The target is the fluoroacetyl-CoA-specific thioesterase-like domain-containing protein from Gemella.

Target sequence: MNIEINKEFKQNYLVQDNNTAKFMGSGDLEVLATPSLVAFMENTAKNYLNTFLSDELGSVGSNININHLAPTLVGKEITVQGKITDIIKEKIIIFSLEAFEADKKIGDATHTRVIINNEKFLNKLS

Starting nanobody, numbered sequentially along the chain: QVQLVETGGGLVQPGGSLRLSCTASGFPYKIQQMTWYRQAPGKQRELVAVIDTRGGIPNYTDSVRGRFTISRDNTKNMVYLQMNSLKPEDTAVYYCNVQFFDSWGQGTQVTVSS

Modelled complex:
């Protein structure tokens, strides 16, 4: 793998009704749910890592530690910005992630993904 | 060469429809998220719609929800924006983009006026 440590990447998202705490049942308000922010952050990290992986390889998340710092209304744009901070045994990838609504930081996380062979991973489950 | 080409803009009356197309070519990675942005005169570029491969459920900014539909053809790396019930407020240059790409195509002008 030819991955550059601390190189920044970003991806954008729109908050919709099915991303709210009320919709997901994780809260009572029509604001971005913490689980939905987790999903945006994981999607960004997965997509970035996939740019270095051959088609038979993928990754699975094994940890995410998130701070959800500010609420976001439906219809707002979220930017997830990230970087890879460590690579262990060419298999365990550590990310630092931040999320913004315009210039306002709404969350941050550390996230671990493990590179796997997609077919082999699924075969072990059956 | 890496290229984003937007087509399908034009002049249309309020209540009319247009279908925008975008071809993304020459990218050295599998494109997973494709987007439409627009920029009205004197305004900042805003995100309009997002689609990616993870579930096929697209996202829209509030002002276009129910009127615009984003779709894609993964075999051709094409993304489309079907725009119905157009309003003068939708007048803008429309741009497509893909994940992790920092540059813009020329865009396609949409003008909605009587």
């Amino acid at each position: 793998m030819n991955i550059e440590i601390n190189k920044e990447f970003k991806q954008n998202y729109l908050v919709q009704d099915n991303n709210t705490a009320k919709f997901m049942g994780s809260g009572d308000l029509e604001v971005l749910a913490t689980p939905s922010l987790v999903a945006f952050m994981e999607n960004t990290a997965k997509n970035y890592l996939n740019t270095f992986l051959s088609d038979e390889l993928g990754s699975v998340g094994s940890n995410i530690n998130i701070n959800h710092l500010a609420p976001t209304l439906v219809g707002k744009e979220i930017t997830v910005q990230g970087k890879i901070t460590d690579i262990i045994k060419e298999k365990i990838i550590i990310f630092s992630l931040e999320a913004f609504e315009a210039d306002k930081k709404i969350g941050d996380a550390t996230h671990t993904r493990v590179i796997i062979n997609n077919e082999k991973f699924l075969n072990k489950l059956s | 060469q890496v290229q984003l080409v937007e087509t399908g803009g034009g002049l249309v009356q309020p209540g009319g429809s247009l279908r925008l197309s975008c071809t993304a070519s020459g990218f050295p990675y599998k494109i997973q998220q494709m987007t439409w942005y627009r920029q009205a005169p004197g305004k900042q570029r805003e995100l309009v719609a997002v689609i990616d491969t993870r579930g096929g459920i697209p996202n829209y900014t509030d002002s276009v929800r129910g009127r615009f539909t984003i779709s894609r053809d993964n075999t051709k790396n094409m993304v489309y924006l079907q725009m119905n019930s157009l309003k003068p407020e939708d007048t803008a240059v429309y741009y497509c983009n893909v994940q992790f790409f920092d540059s813009w195509g020329q865009g396609t002008q949409v003008t909605v006026s009587s």

Every structure and effect on binding described here comes from computation, not experiment.

## Step 1: positions 32, 52 and 99

The binder takes arginine in place of Gln32, glutamate in place of Asp52 and isoleucine in place of Gln99. The glutamines lie against target Asn47 and Gln11, respectively, and the aspartate grazes target Asn43. The variant is predicted to bind more weakly than the starting design, which remains the parent sequence. No reliable pose emerges, so contacts cannot explain the loss.

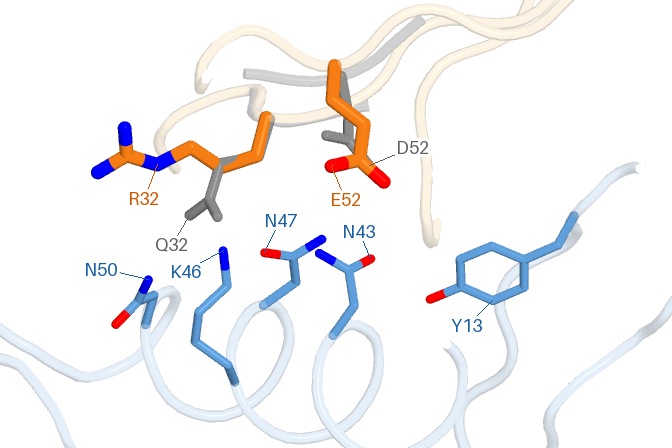
Arginine in place of Gln32 and glutamate in place of Asp52, overlaid on the parent's pose near target Asn43 and Asn47, with old side chains gray, new ones orange and target residues blue. In every panel, a dashed line is a polar contact in that particular model; only those that persist from model to model count as bonds in the text.

## Step 2: positions 58 and 100

This step puts glycine in place of Pro58, which brushes target Gln16, and arginine in place of Phe100, which nestles among target Phe9, Lys10, Gln11, Asn47, Tyr48 and Thr51. Predicted binding weakens, the pose is uncertain, and both substitutions are dropped. A charged group probably suits that partly aromatic patch poorly, though glycine could also loosen CDR2.

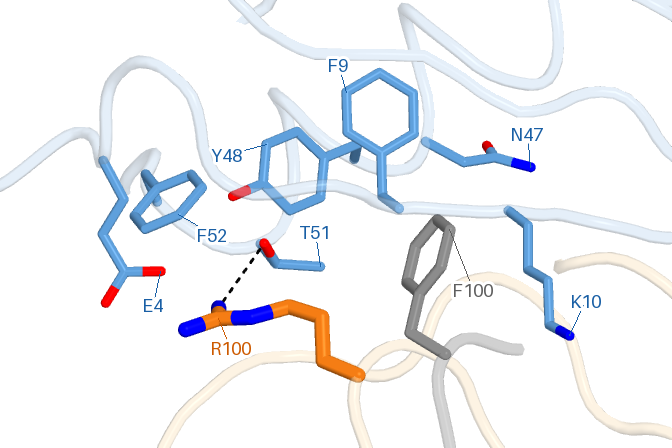
Arginine in place of Phe100, near target Phe9, Tyr48 and Thr51.

## Step 3: positions 54, 59 and 100

Aspartate goes in place of Arg54, tyrosine in place of Asn59 and threonine in place of Phe100. The arginine skims target Lys46, the asparagine hydrogen-bonds to target Leu14's backbone beside Gln16, and the phenylalanine fills the aromatic patch. The variant is predicted to bind far more weakly and is discarded. Without a dependable pose the cause is unclear, but losing the CDR3 ring is a plausible contributor.

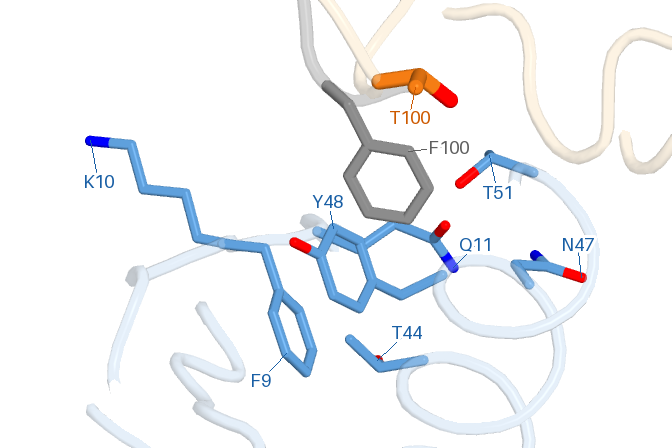
Threonine in place of Phe100, overlaid on the parent's pose near target Phe9 and Tyr48.

## Step 4: positions 52 and 54

CDR2 receives glutamate in place of Asp52 and tyrosine in place of Arg54, residues that only graze target Asn43 and Lys46. Predicted binding is essentially unchanged, and the parent sequence stays. The glutamate brushes target Gln11, Tyr13, Asn43 and Asn47, while the tyrosine finds no lasting partner, so apparently little is gained or lost.

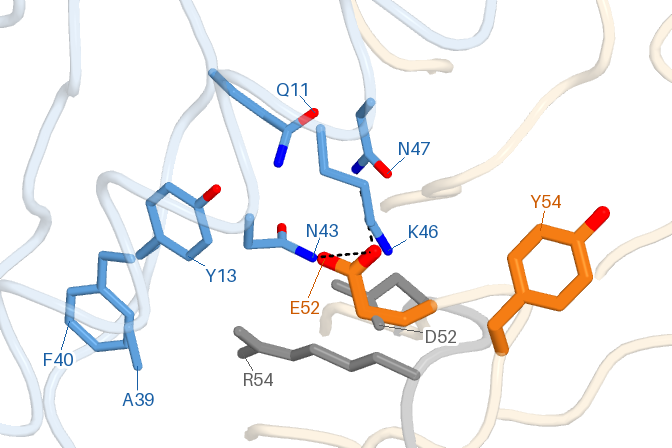
Glutamate in place of Asp52 and tyrosine in place of Arg54, with target Asn43, Lys46 and Asn47.

## Step 5: positions 30 and 58

Arginine stands in place of Lys30, which forms a salt bridge with target Asp55, and lysine in place of Pro58, at the edge of target Gln16. The pair is predicted to bind more weakly and is not kept. Arginine preserves the bridge, while the new lysine holds nothing steadily. Binder Gln33 and Gln99 gain hydrogen bonds, but CDR1 packing on target Thr51 and Asn47 disappears, as does the bond to target Leu14. Those losses may outweigh the gains.

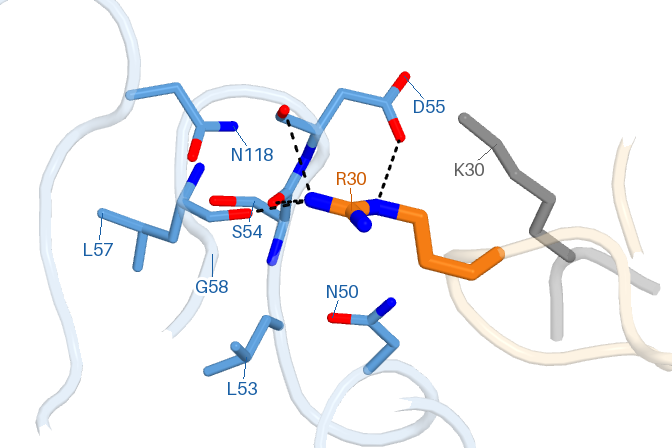
Arginine in place of Lys30, near target Leu53 and Asp55.

## Step 6: positions 29 and 52

The substitutions are valine in place of Tyr29, which rests on target Thr51, and alanine in place of Asp52, close to target Asn43. Modelled binding is far weaker, so neither is retained. The variant cannot be placed with confidence; removing polar groups from two loops facing a polar stretch of helix may be responsible.

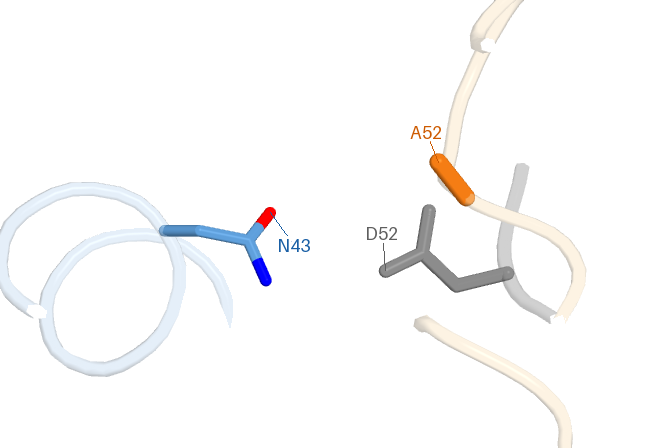
Alanine in place of Asp52, with target Asn43.

## Step 7: positions 33 and 59

The binder takes serine in place of Gln33, which leans on target Gln11, and lysine in place of Asn59, which contacts target Leu14 and Gln16. It is predicted to bind more weakly, leaving the parent sequence unchanged. The serine loses steady contact, the lysine merely grazes target Gln16, and the pose shifts. Binder Gln99 gains contacts, but framework Leu47 leaves target Glu77. Serine may be too short to reach, and lysine cannot mimic an amide.

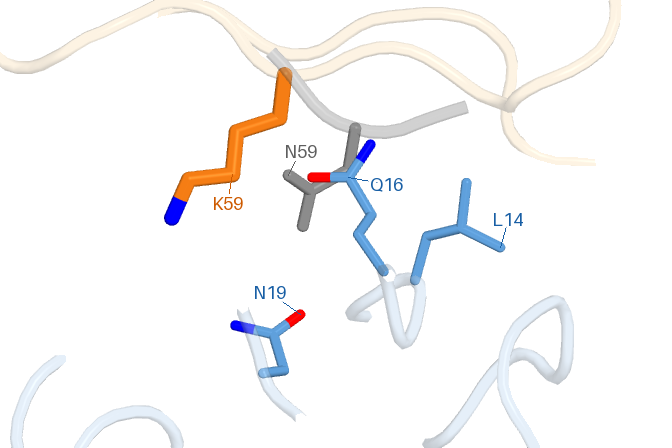
Lysine in place of Asn59, near target Leu14 and Gln16.

## Step 8: positions 30, 33 and 59

This step tries histidine in place of Lys30, asparagine in place of Gln33 and tyrosine in place of Asn59. The old residues engage target Asp55, Gln11, and Leu14 with Gln16, respectively. Predicted binding falls sharply, and all three are dropped. No trustworthy pose results; disturbing three contact sites together is perhaps too much.

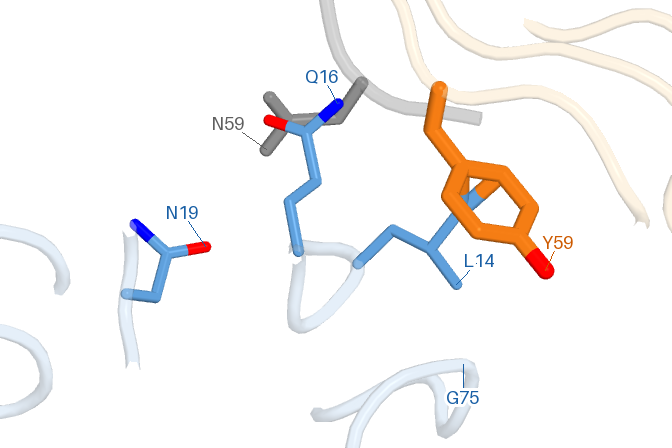
Tyrosine in place of Asn59, near target Leu14, Gln16 and Asn19.

## Step 9: positions 29 and 59

Asparagine goes in place of Tyr29, which lies on target Thr51, and serine in place of Asn59, which bonds to target Leu14's backbone. The variant is predicted to bind more tightly and becomes the parent sequence. Binder Asn29 keeps the packing and adds a hydrogen bond to target Thr51's backbone, while Ser59 touches only target Gln16. The new bond or the smaller CDR2 side chain could explain the gain.

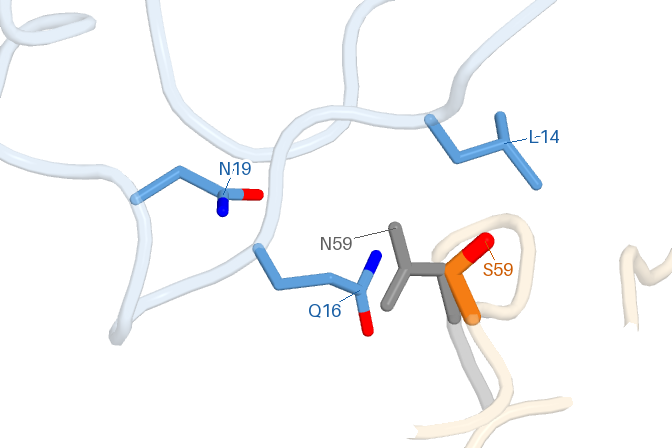
Serine in place of Asn59, near target Leu14 and Gln16.

## Step 10: positions 52 and 59

The binder receives glutamate in place of Asp52, which now hydrogen-bonds to target Asn43 and Asn47, and asparagine in place of Ser59, next to target Gln16. Weaker binding is predicted, and neither is kept. The glutamate bonds only to target Asn47, and binder Phe100 loses target Gln11. The restored asparagine does not recover its backbone bond, so it may add bulk without benefit.

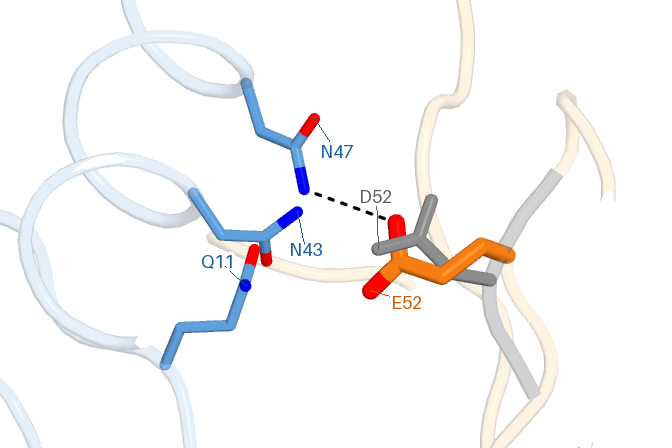
Glutamate in place of Asp52, near target Asn43 and Asn47.

## Step 11: positions 52 and 99

Glutamate in place of Asp52, the partner of target Asn43 and Asn47, now comes with alanine in place of Gln99, which sits against target Gln11. This combination is predicted to bind more tightly and is carried forward. The glutamate holds both asparagines, the alanine still meets target Gln11, and framework Thr61 reaches target Leu14. Since step 10 also uses glutamate, the accompanying substitution evidently matters; a smaller residue 99 may let the surfaces settle together.

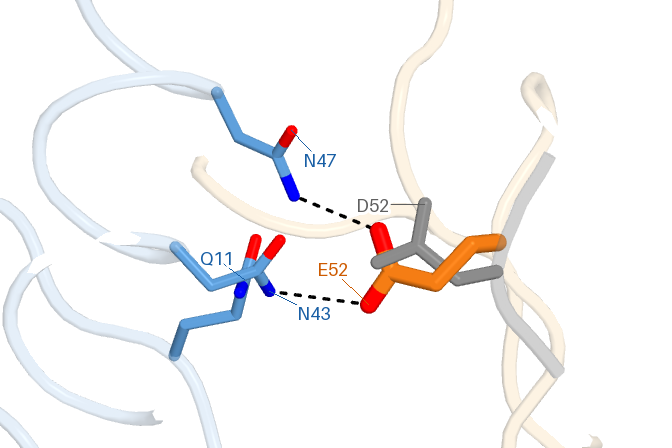
Glutamate in place of Asp52, with target Gln11, Asn43 and Asn47.

## Step 12: positions 30 and 50

Isoleucine stands in place of Lys30, here bonded to the backbone of target Leu53 and Ser54, and tryptophan in place of Val50, which skims target Asn12 and Leu14. The variant is predicted to bind far more weakly and is set aside. Isoleucine makes only glancing contacts and tryptophan no stable ones. Contacts form elsewhere, but binder Ser59 and Ala99 lose theirs. The missing amine, the added bulk or both may be responsible.

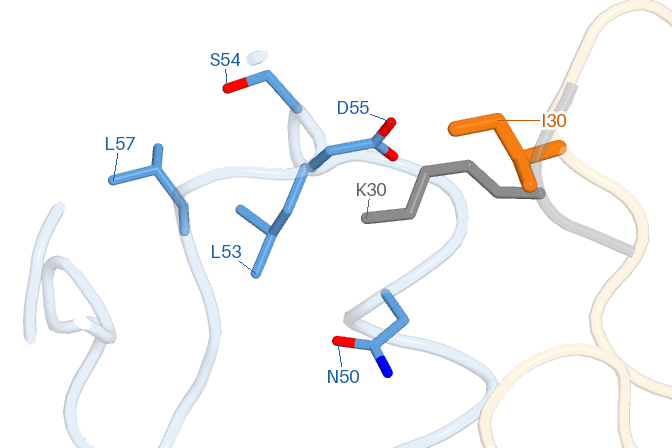
Isoleucine in place of Lys30, near target Leu53, Ser54 and Asp55.

## Step 13: positions 58 and 100

This step puts serine in place of Pro58, just touching target Gln16, and arginine in place of Phe100, seated in the aromatic patch. Computed binding is much weaker, and the parent sequence stands. Serine's contact stays marginal, arginine retains only target Tyr48, and surrounding contacts rearrange. Lost ring packing is the likelier cause, although the substitutions are not separated.

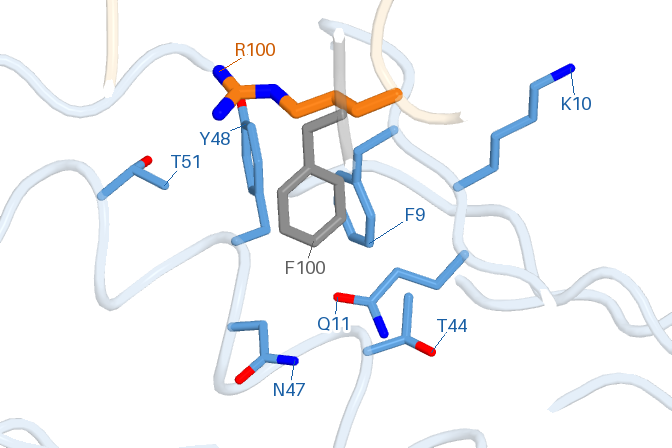
Arginine in place of Phe100, near target Phe9, Gln11 and Tyr48.

## Step 14: positions 54, 58 and 59

CDR2 takes lysine in place of Arg54, threonine in place of Pro58 and asparagine in place of Ser59. The arginine grazes target Asp55; the proline brushes target Gln16, on which the serine rests. The variant is predicted to bind more weakly and is dropped. Of the new residues, only asparagine keeps steady contact, with target Gln16. The contacts explain little, though the result echoes step 10.

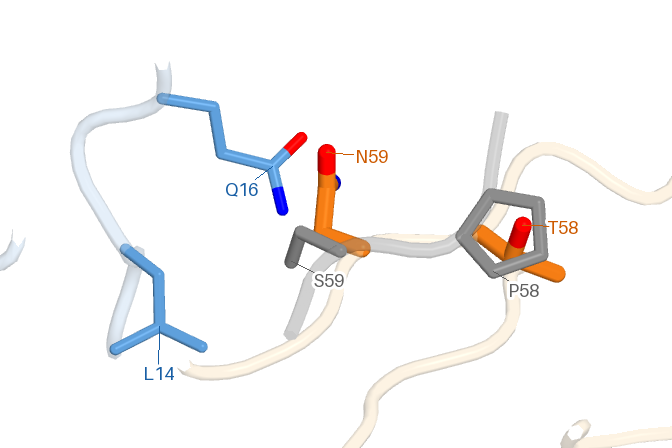
Asparagine in place of Ser59 and threonine in place of Pro58, with target Leu14 and Gln16.

## Step 15: positions 52, 54 and 58

Glutamine goes in place of Glu52, which bonds to target Asn43 and Asn47, with lysine in place of Arg54 and isoleucine in place of Pro58, which skim target Asp55 and Gln16. Tighter binding is predicted, making this the parent sequence. Glutamine keeps the bond to target Asn43, while the other two make no lasting contact. Binder Gln33 gains a bond to target Asn12's backbone and binder Ile57 meets target Tyr13, suggesting an indirect benefit from loop repositioning.

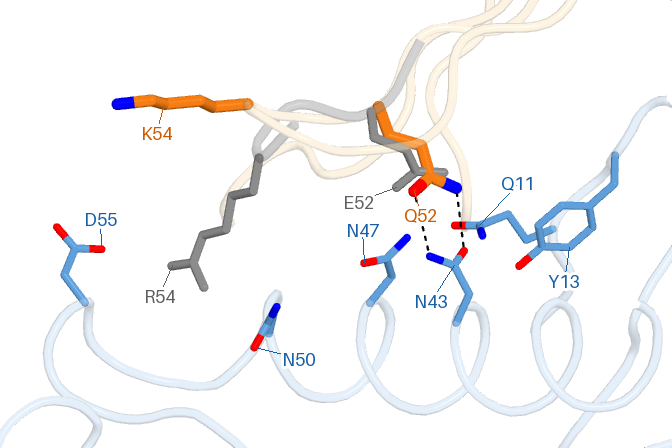
Glutamine in place of Glu52 and lysine in place of Arg54, with target Asn43, Asn47 and Asp55.

## Step 16: positions 32, 59 and 100

The binder receives tyrosine in place of Gln32, glutamine in place of Ser59 and asparagine in place of Phe100. The old residues contact target Asn47 and Asn50, target Gln16, and the aromatic patch, respectively. The variant is predicted to bind more weakly and is not adopted. Tyrosine adds packing on target Thr51, glutamine bonds to target Leu14 and Gln16, and asparagine bonds to target Lys10's backbone. These gains seemingly cannot offset losing the phenylalanine ring and framework Arg65's bond to target Gln16.

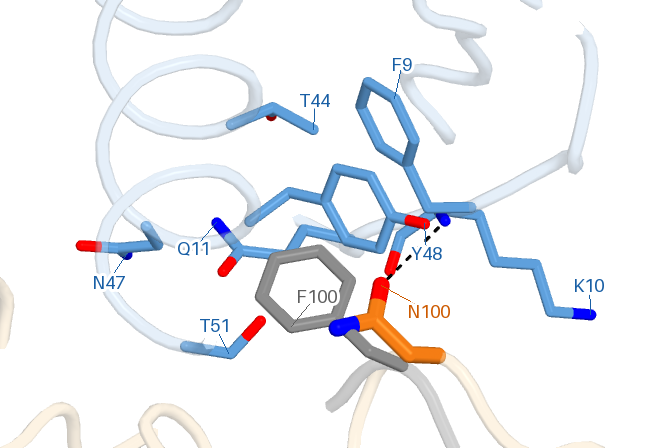
Asparagine in place of Phe100, near target Phe9, Lys10 and Tyr48.

## The resulting design

The best design comes from step 15 and is predicted to bind far more tightly than the start, in a confidently modelled pose. It carries Asn29, Gln52, Lys54, Ile58, Ser59 and Ala99.

Final sequence: QVQLVETGGGLVQPGGSLRLSCTASGFPNKIQQMTWYRQAPGKQRELVAVIQTKGGIISYTDSVRGRFTISRDNTKNMVYLQMNSLKPEDTAVYYCNVAFFDSWGQGTQVTVSS

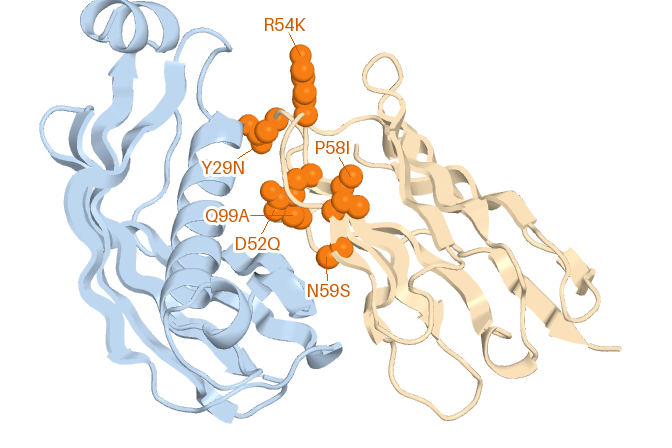
The final complex, with the target pale blue, the binder pale orange and side chains differing from the start as orange spheres.

Because substitutions always come in groups, preferences at single positions are inferences. The predictions favor aromatic Phe100 against target Phe9 and Tyr48, with small Ala99 beside it, and Lys30's amine near target Leu53 and Asp55. They favor amides at binder positions 29, 32 and 52 along the target helix, Gln33 by target Gln11 and Asn12, and compact Ser59 by target Gln16. Framework Tyr37, Leu47, Tyr60, Thr61 and Arg65 also carry the interface, around target Asn12, Leu14 and Gln16, whereas binder residues 54 and 58 contribute little direct contact.

The predictions disfavor polar or charged replacements for Phe100, replacing Lys30, shortening Gln33 and adding bulk at binder positions 50 or 59.